# Tuning a nanobody against a DUF5348 protein

The target is a small protein containing a DUF5348 domain. Its binding site consists mostly of β-strands and neighbouring loops. Every structure and binding outcome here comes from computer prediction, not measurement.

Target sequence: MVNIYRGTLVLNELGRYEIDGTSIYFTSGDQIEYLVNKVWKISRVEHNGEDYYLVADPGLKMLGLTARARI

Starting nanobody: EVQLVESGGGLVQPGGSLRLSCAASGRISVGAVIGWFRQAPGKGRELVASIRLSGGRTYYPDSVEGRFTISRDNAKRMVYLQMNSLRAEDTAVYYCAARDGNPYSTEWVYWGQGTQVTVSS

Structure prediction before any mutation:
């Protein structure tokens, strides 16, 4: 029932971070799983008026992270 | 943006069952919500079921609770509405619609063309 989509975050033409090679993107309020130092972390995605950020890691650049979505 | 195409409408007798399908294509957010609306002649659109694609949380108004079931198959990009115990008052055009899960916007932005359901003897 649950499908896992995994890949590198890129910026799509809507201005959202998307898992490259998929049509799955993240916007405010969405949950994301991402890889930091070989460890998977979970955060909510929010927007601060300039860019989207990870509430759990607000200084971490989202572009280029390995991420996944369960849907 | 996402494109939605409904199918499965038709003529059915009172007490009968019908399954509607909604095919989704294009870009979709993780927290997207897909809903089924209906519109009878001379009336406004009424939400009759919704499902959040992530986690599968559903909603039904009292008018259809226990009779209608929404479900999803995310691998196939499909959302279904199973309608049981159909009544004449369920006669309407049924629309599939979508919104993202952004808590600052509850607007249903994407709509299909609709599929007719007629419940008649």
């Amino acid at each position: 029932m649950v499908n896992i989509y995994r890949g590198t975050l890129v910026l799509n033409e809507l201005g959202r971070y998307e898992i490259d090679g998929t049509s799955i993107y993240f916007t405010s309020g969405d949950q994301i799983e991402y890889l930091v130092n070989k460890v998977w972390k979970i955060s909510r995605v929010e927007h601060n008026g300039e860019d989207y950020y990870l509430v759990a890691d607000p200084g971490l650049k989202m572009l280029g992270l390995t991420a996944r979505a369960r849907i | 943006e996402v494109q939605l195409v409904e199918s499965g409408g038709g003529l059915v007798q009172p007490g009968g069952s019908l399954r509607l399908s909604c095919a989704a294509s294009g870009r979709i957010s993780v927290g997207a919500v897909i809903g089924w609306f209906r519109q009878a002649p001379g009336k406004g659109r009424e939400l009759v079921a919704s499902i959040r694609l992530s986690g599968g949380r559903t909603y039904y108004p009292d008018s259809v609770e226990g009779r209608f079931t929404i479900s999803r198959d995310n691998a196939k990009r499909m959302v279904y509405l199973q309608m049981n115990s159909l009544r004449a008052e369920d006669t309407a055009v049924y629309y599939c619609a979508a919104r993202d899960g952004n808590p600052y916007s509850t607007e249903w932005v994407y709509w299909g063309q609709g599929t007719q359901v007629t419940v008649s003897s």

Numbering is sequential along each chain, with no antibody scheme. Each variant is built on, and compared with, the best design so far, called the parent. Swaps always refer to the binder.

## 1. L53Q/D100I

The binder's Leu53, in CDR2, grazes target Ile71, while its Asp100, in CDR3, rests against target Thr27. Does this variant bind less well than the parent?

Prediction: Yes, less well. No reliable pose emerges. Trading away both a hydrophobic side chain and a charge may unsettle the loops, but either swap could be responsible.

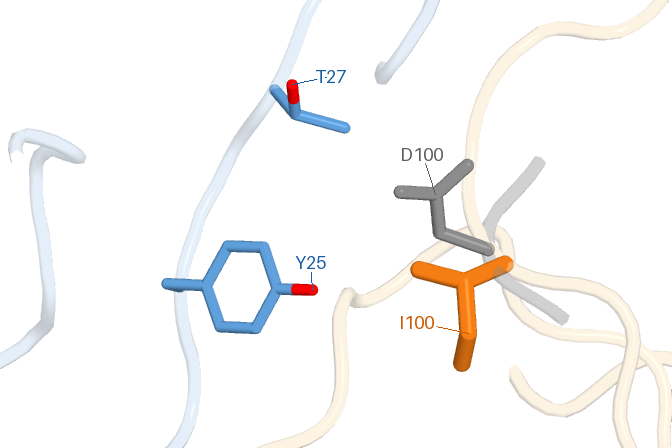
D100I beside target Tyr25 and Thr27, with the old side chain gray, the new one orange and target residues blue. Throughout, dashed lines are the polar contacts of just the one model drawn; the text counts only contacts that most of the models share.

## 2. S29M/Y104H

Ser29, in CDR1, lies against target Tyr25. Tyr104, in CDR3, only brushes target Ser28 and Glu46. What is the expected affinity change?

Prediction: A large decrease. The model cannot place this variant with confidence, leaving no contacts to show whether the longer methionine or the smaller ring is at fault.

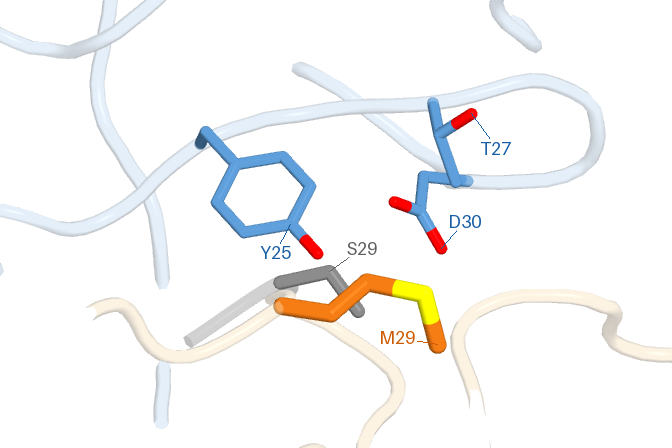
S29M with target Tyr25, Thr27 and Asp30.

## 3. S29V/S54I/G101S

Ser29 contacts target Tyr25, Ser54 in CDR2 contacts target Ile71, and Gly101 in CDR3 skims target Ser28. Is binding enhanced?

Prediction: No, greatly diminished, with an uncertain pose. Branched hydrophobic residues might seem natural partners for tyrosine and isoleucine, but all three swaps also restrict backbone freedom, which the loops may need.

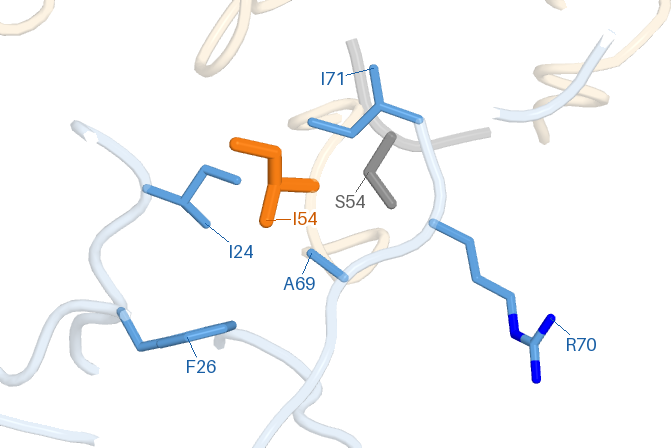
S54I with target Ile24, Phe26, Ala69, Arg70 and Ile71.

## 4. S29G/L53R

One swap removes the side chain resting on target Tyr25. The other puts a charge where Leu53 grazes target Ile71. Tighter or looser binding?

Prediction: Much looser. No convincing complex forms. Lost packing and a charge beside a hydrophobic residue are both plausible causes.

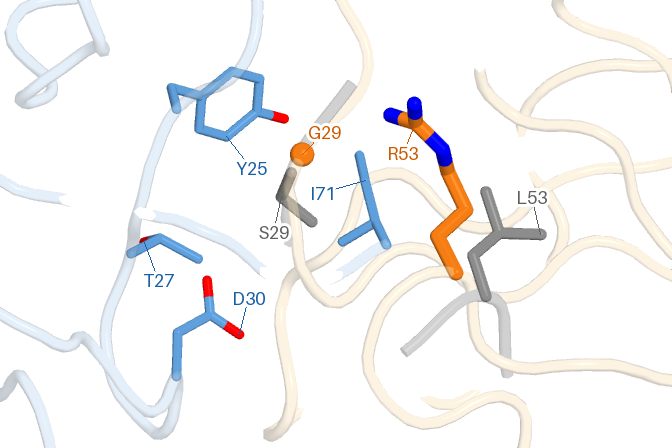
S29G/L53R with target Tyr25, Thr27, Asp30 and Ile71.

## 5. R27I/Y104R

Arg27, in CDR1, forms salt bridges with target Glu13 and Glu18 and lies against Leu14, Ser23 and Tyr25. Tyr104 is at the interface's fringe. Does this variant outperform the parent at binding?

Prediction: No, it underperforms by far, and its placement is unreliable. Isoleucine cannot pair with glutamates, making R27I the likelier cause, although Y104R may contribute.

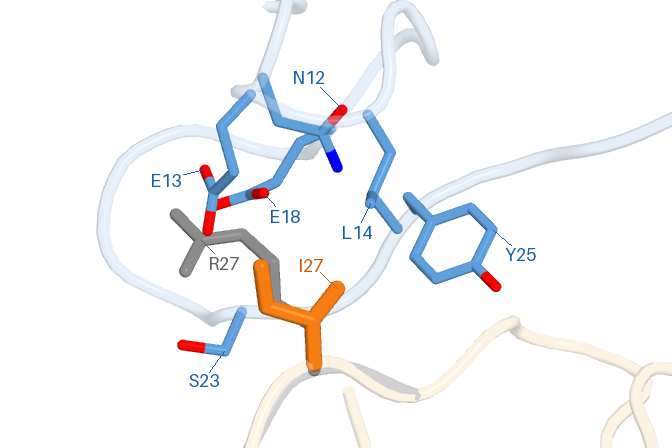
R27I with target Asn12, Glu13, Leu14, Glu18, Ser23 and Tyr25.

## 6. S29M/N102V

Methionine again replaces the serine on target Tyr25, while CDR3's Asn102, lightly touching target Thr27 and Ser28, becomes valine. Does this weaken or strengthen binding?

Prediction: It weakens binding, and the pose is unresolved. Two setbacks sharing S29M suggest that methionine suits this spot poorly, though it is never tested alone.

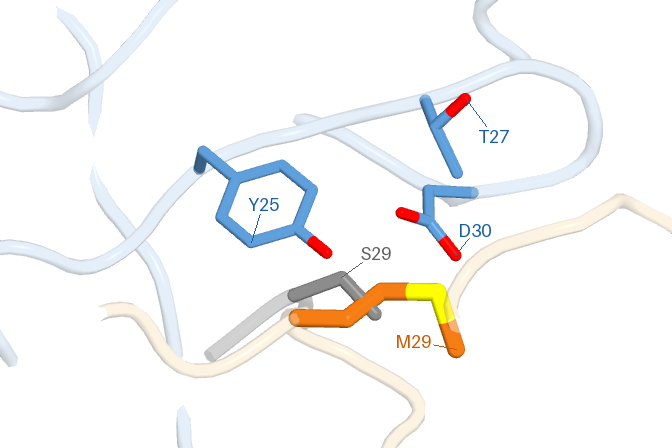
S29M with target Tyr25, Thr27 and Asp30.

## 7. I28L/S29R/S54D

Ile28, in CDR1, hydrogen-bonds backbone to backbone with target Ser23 and Tyr25. Ser29 rests on target Tyr25, and Ser54 on target Ile71. Does this variant bind less well than the parent?

Prediction: No, it binds better, and becomes the parent. Leu28 keeps the backbone bonds, and Asp54 still meets Ile71. Arg29 stretches across target Tyr25, Thr27 and Asp30, forming a salt bridge with the last. The binder's Glu1 also gains packing and a hydrogen bond with Tyr25, and its Val30 reaches target Ile24. Arginine's reach and charge offer the likeliest explanation, though the three swaps share the result.

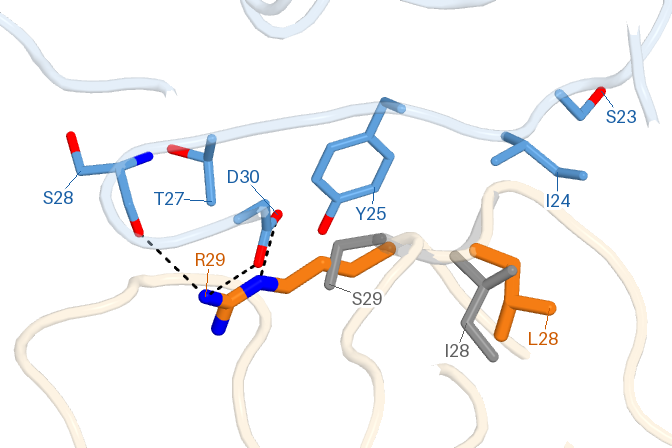
S29R and I28L with target Ser23, Ile24, Tyr25, Thr27, Ser28 and Asp30.

## 8. I34M/L53I

Ile34, in CDR1, has no lasting target contact, and Leu53 just reaches target Ile71. Both stay hydrophobic. What is the expected affinity change?

Prediction: A large decrease, with no dependable pose. The parent's contacts do not explain why such mild swaps cost so much.

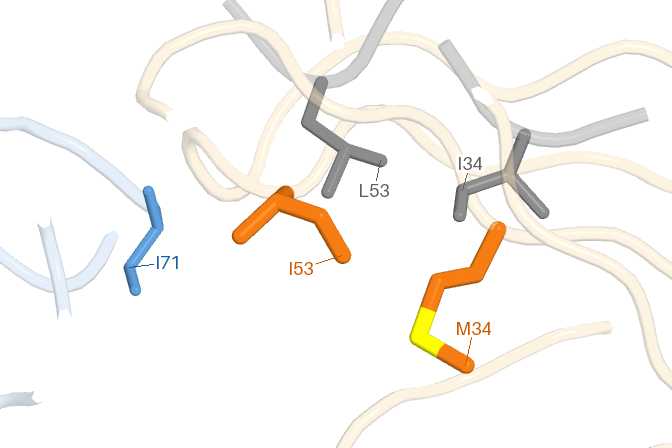
L53I and I34M with target Ile71.

## 9. R27K/L28M/R29K

Arg27 pairs with target Glu13 and Glu18, and Arg29 with target Asp30. Between them, Leu28 bonds to the target's backbone. Is binding enhanced by these conservative swaps?

Prediction: No, sharply diminished, and the model finds no firm placement. Lysine keeps the charge but lacks arginine's flat, multiply hydrogen-bonding tip, so charge alone may be insufficient. Met28 could also contribute.

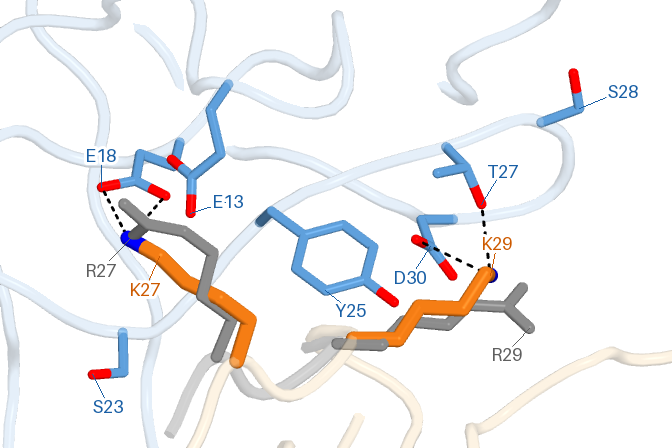
R27K and R29K with target Glu13, Glu18, Ser23, Tyr25, Thr27, Ser28 and Asp30.

## 10. L53Y/P103S

Leu53 grazes target Ile71, and Pro103, in CDR3, sits against target Thr27 and Ser28. Tighter or looser binding?

Prediction: Much looser, without a trustworthy pose. Serine may relax a loop that proline holds in shape. Alternatively, Leu53 may matter more than its faint contact implies, since all four variants replacing it fall behind.

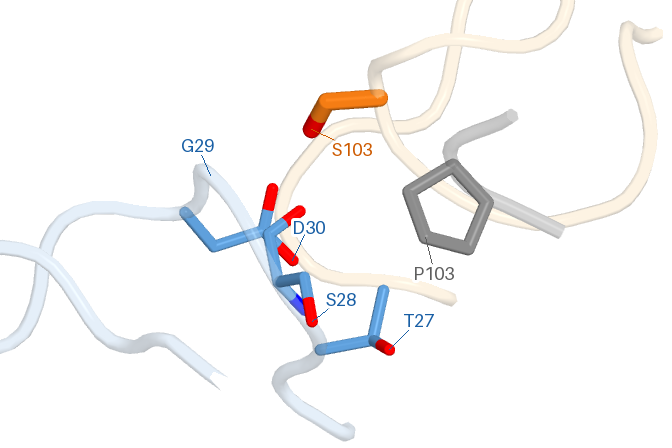
P103S, laid onto the parent's pose, with target Thr27, Ser28, Gly29 and Asp30.

## 11. G31S/I34M

Gly31, in CDR1, makes only glancing contact with target Asp30 in this parent, and Ile34 has no steady partner. Does this variant outperform the parent at binding?

Prediction: Yes, it outperforms, and both swaps carry forward. Ser31 hydrogen-bonds to Asp30, a natural partner for a small hydroxyl donor and a plausible source of the gain. Met34 makes no steady contact, and the binder's Asp54 leaves target Ile71. Since I34M is tolerated here, L53I becomes the stronger suspect in variant 8.

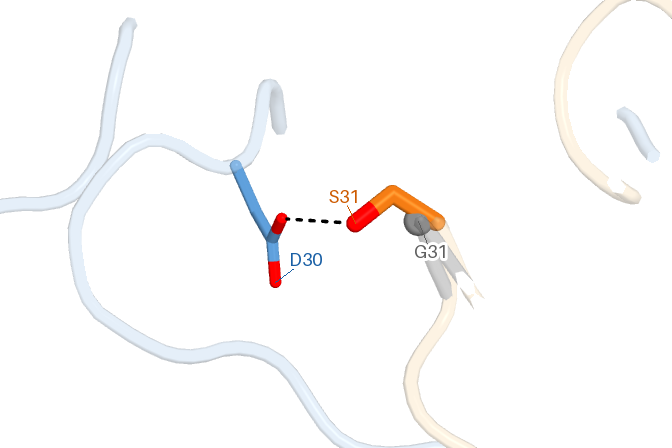
G31S with target Asp30.

## 12. L28Q/R29K

Leu28 holds target Ser23 and Tyr25 through its backbone. Arg29 covers target Tyr25 and Thr27, pairs with Asp30 and now hydrogen-bonds to the backbone of Ser28. Does this variant weaken or strengthen binding?

Prediction: It weakens binding greatly, leaving the pose in doubt. Lysine probably cannot sustain arginine's whole network, but again position 28 changes alongside it.

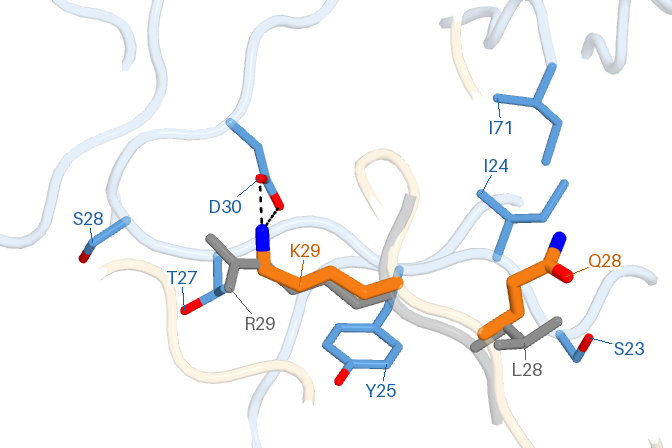
R29K and L28Q with target Ser23, Ile24, Tyr25, Thr27, Ser28, Asp30 and Ile71.

## 13. V30Y/S31N

Val30, in CDR1, nestles among target Ile24, Phe26, Asp30 and Ile71 while bonding backbone to backbone with Tyr25. Ser31 hydrogen-bonds to target Asp30. Does this variant bind less well than the parent?

Prediction: Yes, far less well, with no credible pose. Tyrosine may overfill valine's mostly hydrophobic niche, and asparagine may not reproduce serine's bond.

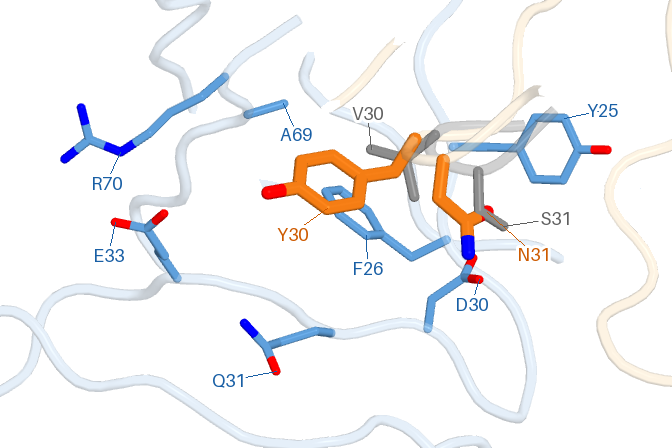
V30Y/S31N with target Tyr25, Phe26, Asp30, Gln31, Glu33, Ala69 and Arg70.

## 14. R57G/N102D

Arg57, in CDR2, has no consistent target contact, and Asn102 now brushes target Arg16. What is the expected affinity change?

Prediction: An increase, making this the new parent. Gly57 has no steady contact either, and Asp102 still only brushes Arg16. Elsewhere, the binder's Arg27 gains contact with target Asn12 but loses a hydrogen bond to Ser23, and framework Arg72 bonds to the backbone of target Ile71. A negative charge near Arg16 may help, but the contacts leave the gain largely unexplained.

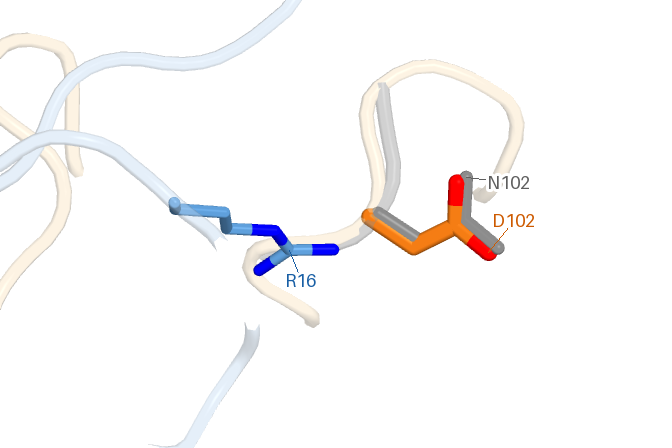
N102D with target Arg16.

## 15. R29G/D102N

Arg29 spans target Tyr25, Thr27, Ser28 and Asp30, while Asp102 lies at the edge of target Arg16. Is binding enhanced?

Prediction: No, greatly diminished. The binder's Gly29 scarcely reaches Tyr25 and has no salt bridge, while Asn102 skims Thr27 and Ser28. The binder's Val30 loses target Ile24 and Ile71. Arg27 trades target Asn12 for contacts with Glu18 and Ser23, and Pro103 meets target Gly29. Because earlier parents tolerate Asn102, losing arginine probably explains most of the drop.

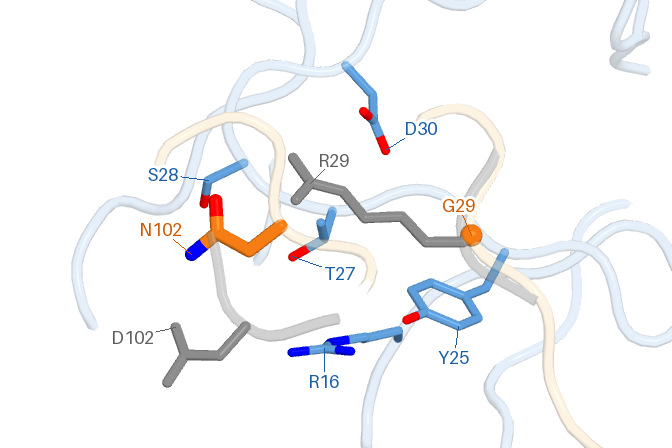
R29G/D102N with target Arg16, Tyr25, Thr27, Ser28 and Asp30.

## 16. L28V/R29T/G101N

Leu28 pairs with the target's backbone, Arg29 bridges to target Asp30, and Gly101 lightly touches target Arg16, Tyr25 and Thr27. Tighter or looser binding?

Prediction: Much looser, and no settled pose appears. Threonine lacks arginine's reach and charge, though the other swaps may also hurt.

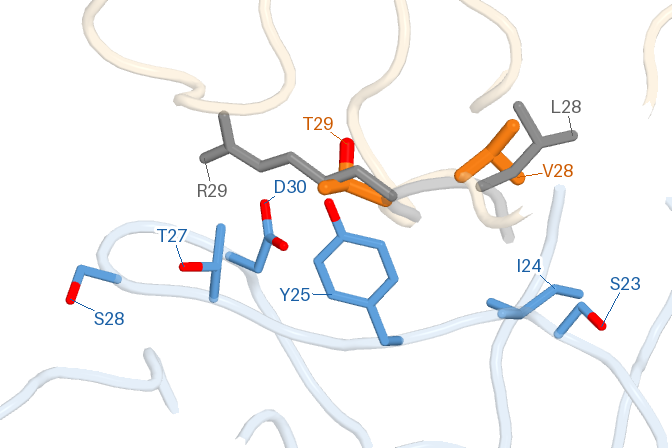
R29T and L28V with target Ser23, Ile24, Tyr25, Thr27, Ser28 and Asp30.

## What this target wants from a binder

The best design is variant 14, carrying I28L/S29R/G31S/I34M/S54D/R57G/N102D. It has a confidently modelled interface and is predicted to bind far better than the start.

Final sequence: EVQLVESGGGLVQPGGSLRLSCAASGRLRVSAVMGWFRQAPGKGRELVASIRLDGGGTYYPDSVEGRFTISRDNAKRMVYLQMNSLRAEDTAVYYCAARDGDPYSTEWVYWGQGTQVTVSS

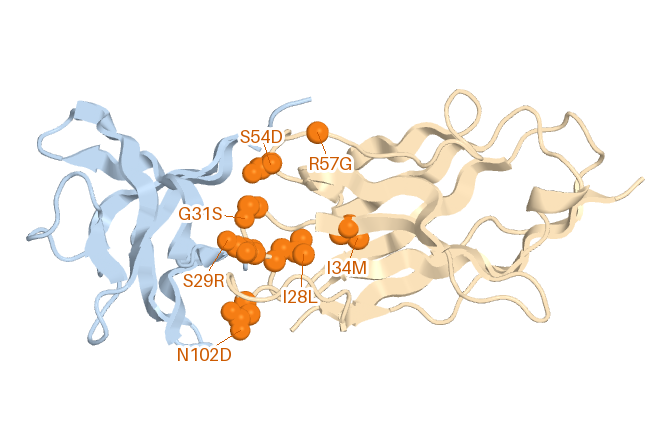
The final complex, with the target pale blue, the binder pale orange and side chains differing from the start as orange spheres.

The predictions favor a CDR1 that lies along the target's strand, with binder Leu28 and Val30 making backbone bonds to target Ser23 and Tyr25. They favor arginine at binder position 27, facing target Glu18, and at 29, facing target Asp30. Position 30 appears to need a compact hydrophobic side chain for target Ile24, Phe26 and Ile71, and position 31 a small hydrogen-bond donor for Asp30.

Around this core, binder Pro103 rests on target Thr27 and Ser28. The framework adds support: Glu1 meets target Leu14 and Tyr25, while Arg72, Asn74, Ala75 and Arg77 between them hydrogen-bond to target Ile71, Tyr5 and Thr22.

The predictions argue against replacing either CDR1 arginine, even with lysine, adding bulk at positions 30 and 31, or disturbing Leu53 and Pro103. Because every variant combines swaps, these preferences remain inferences.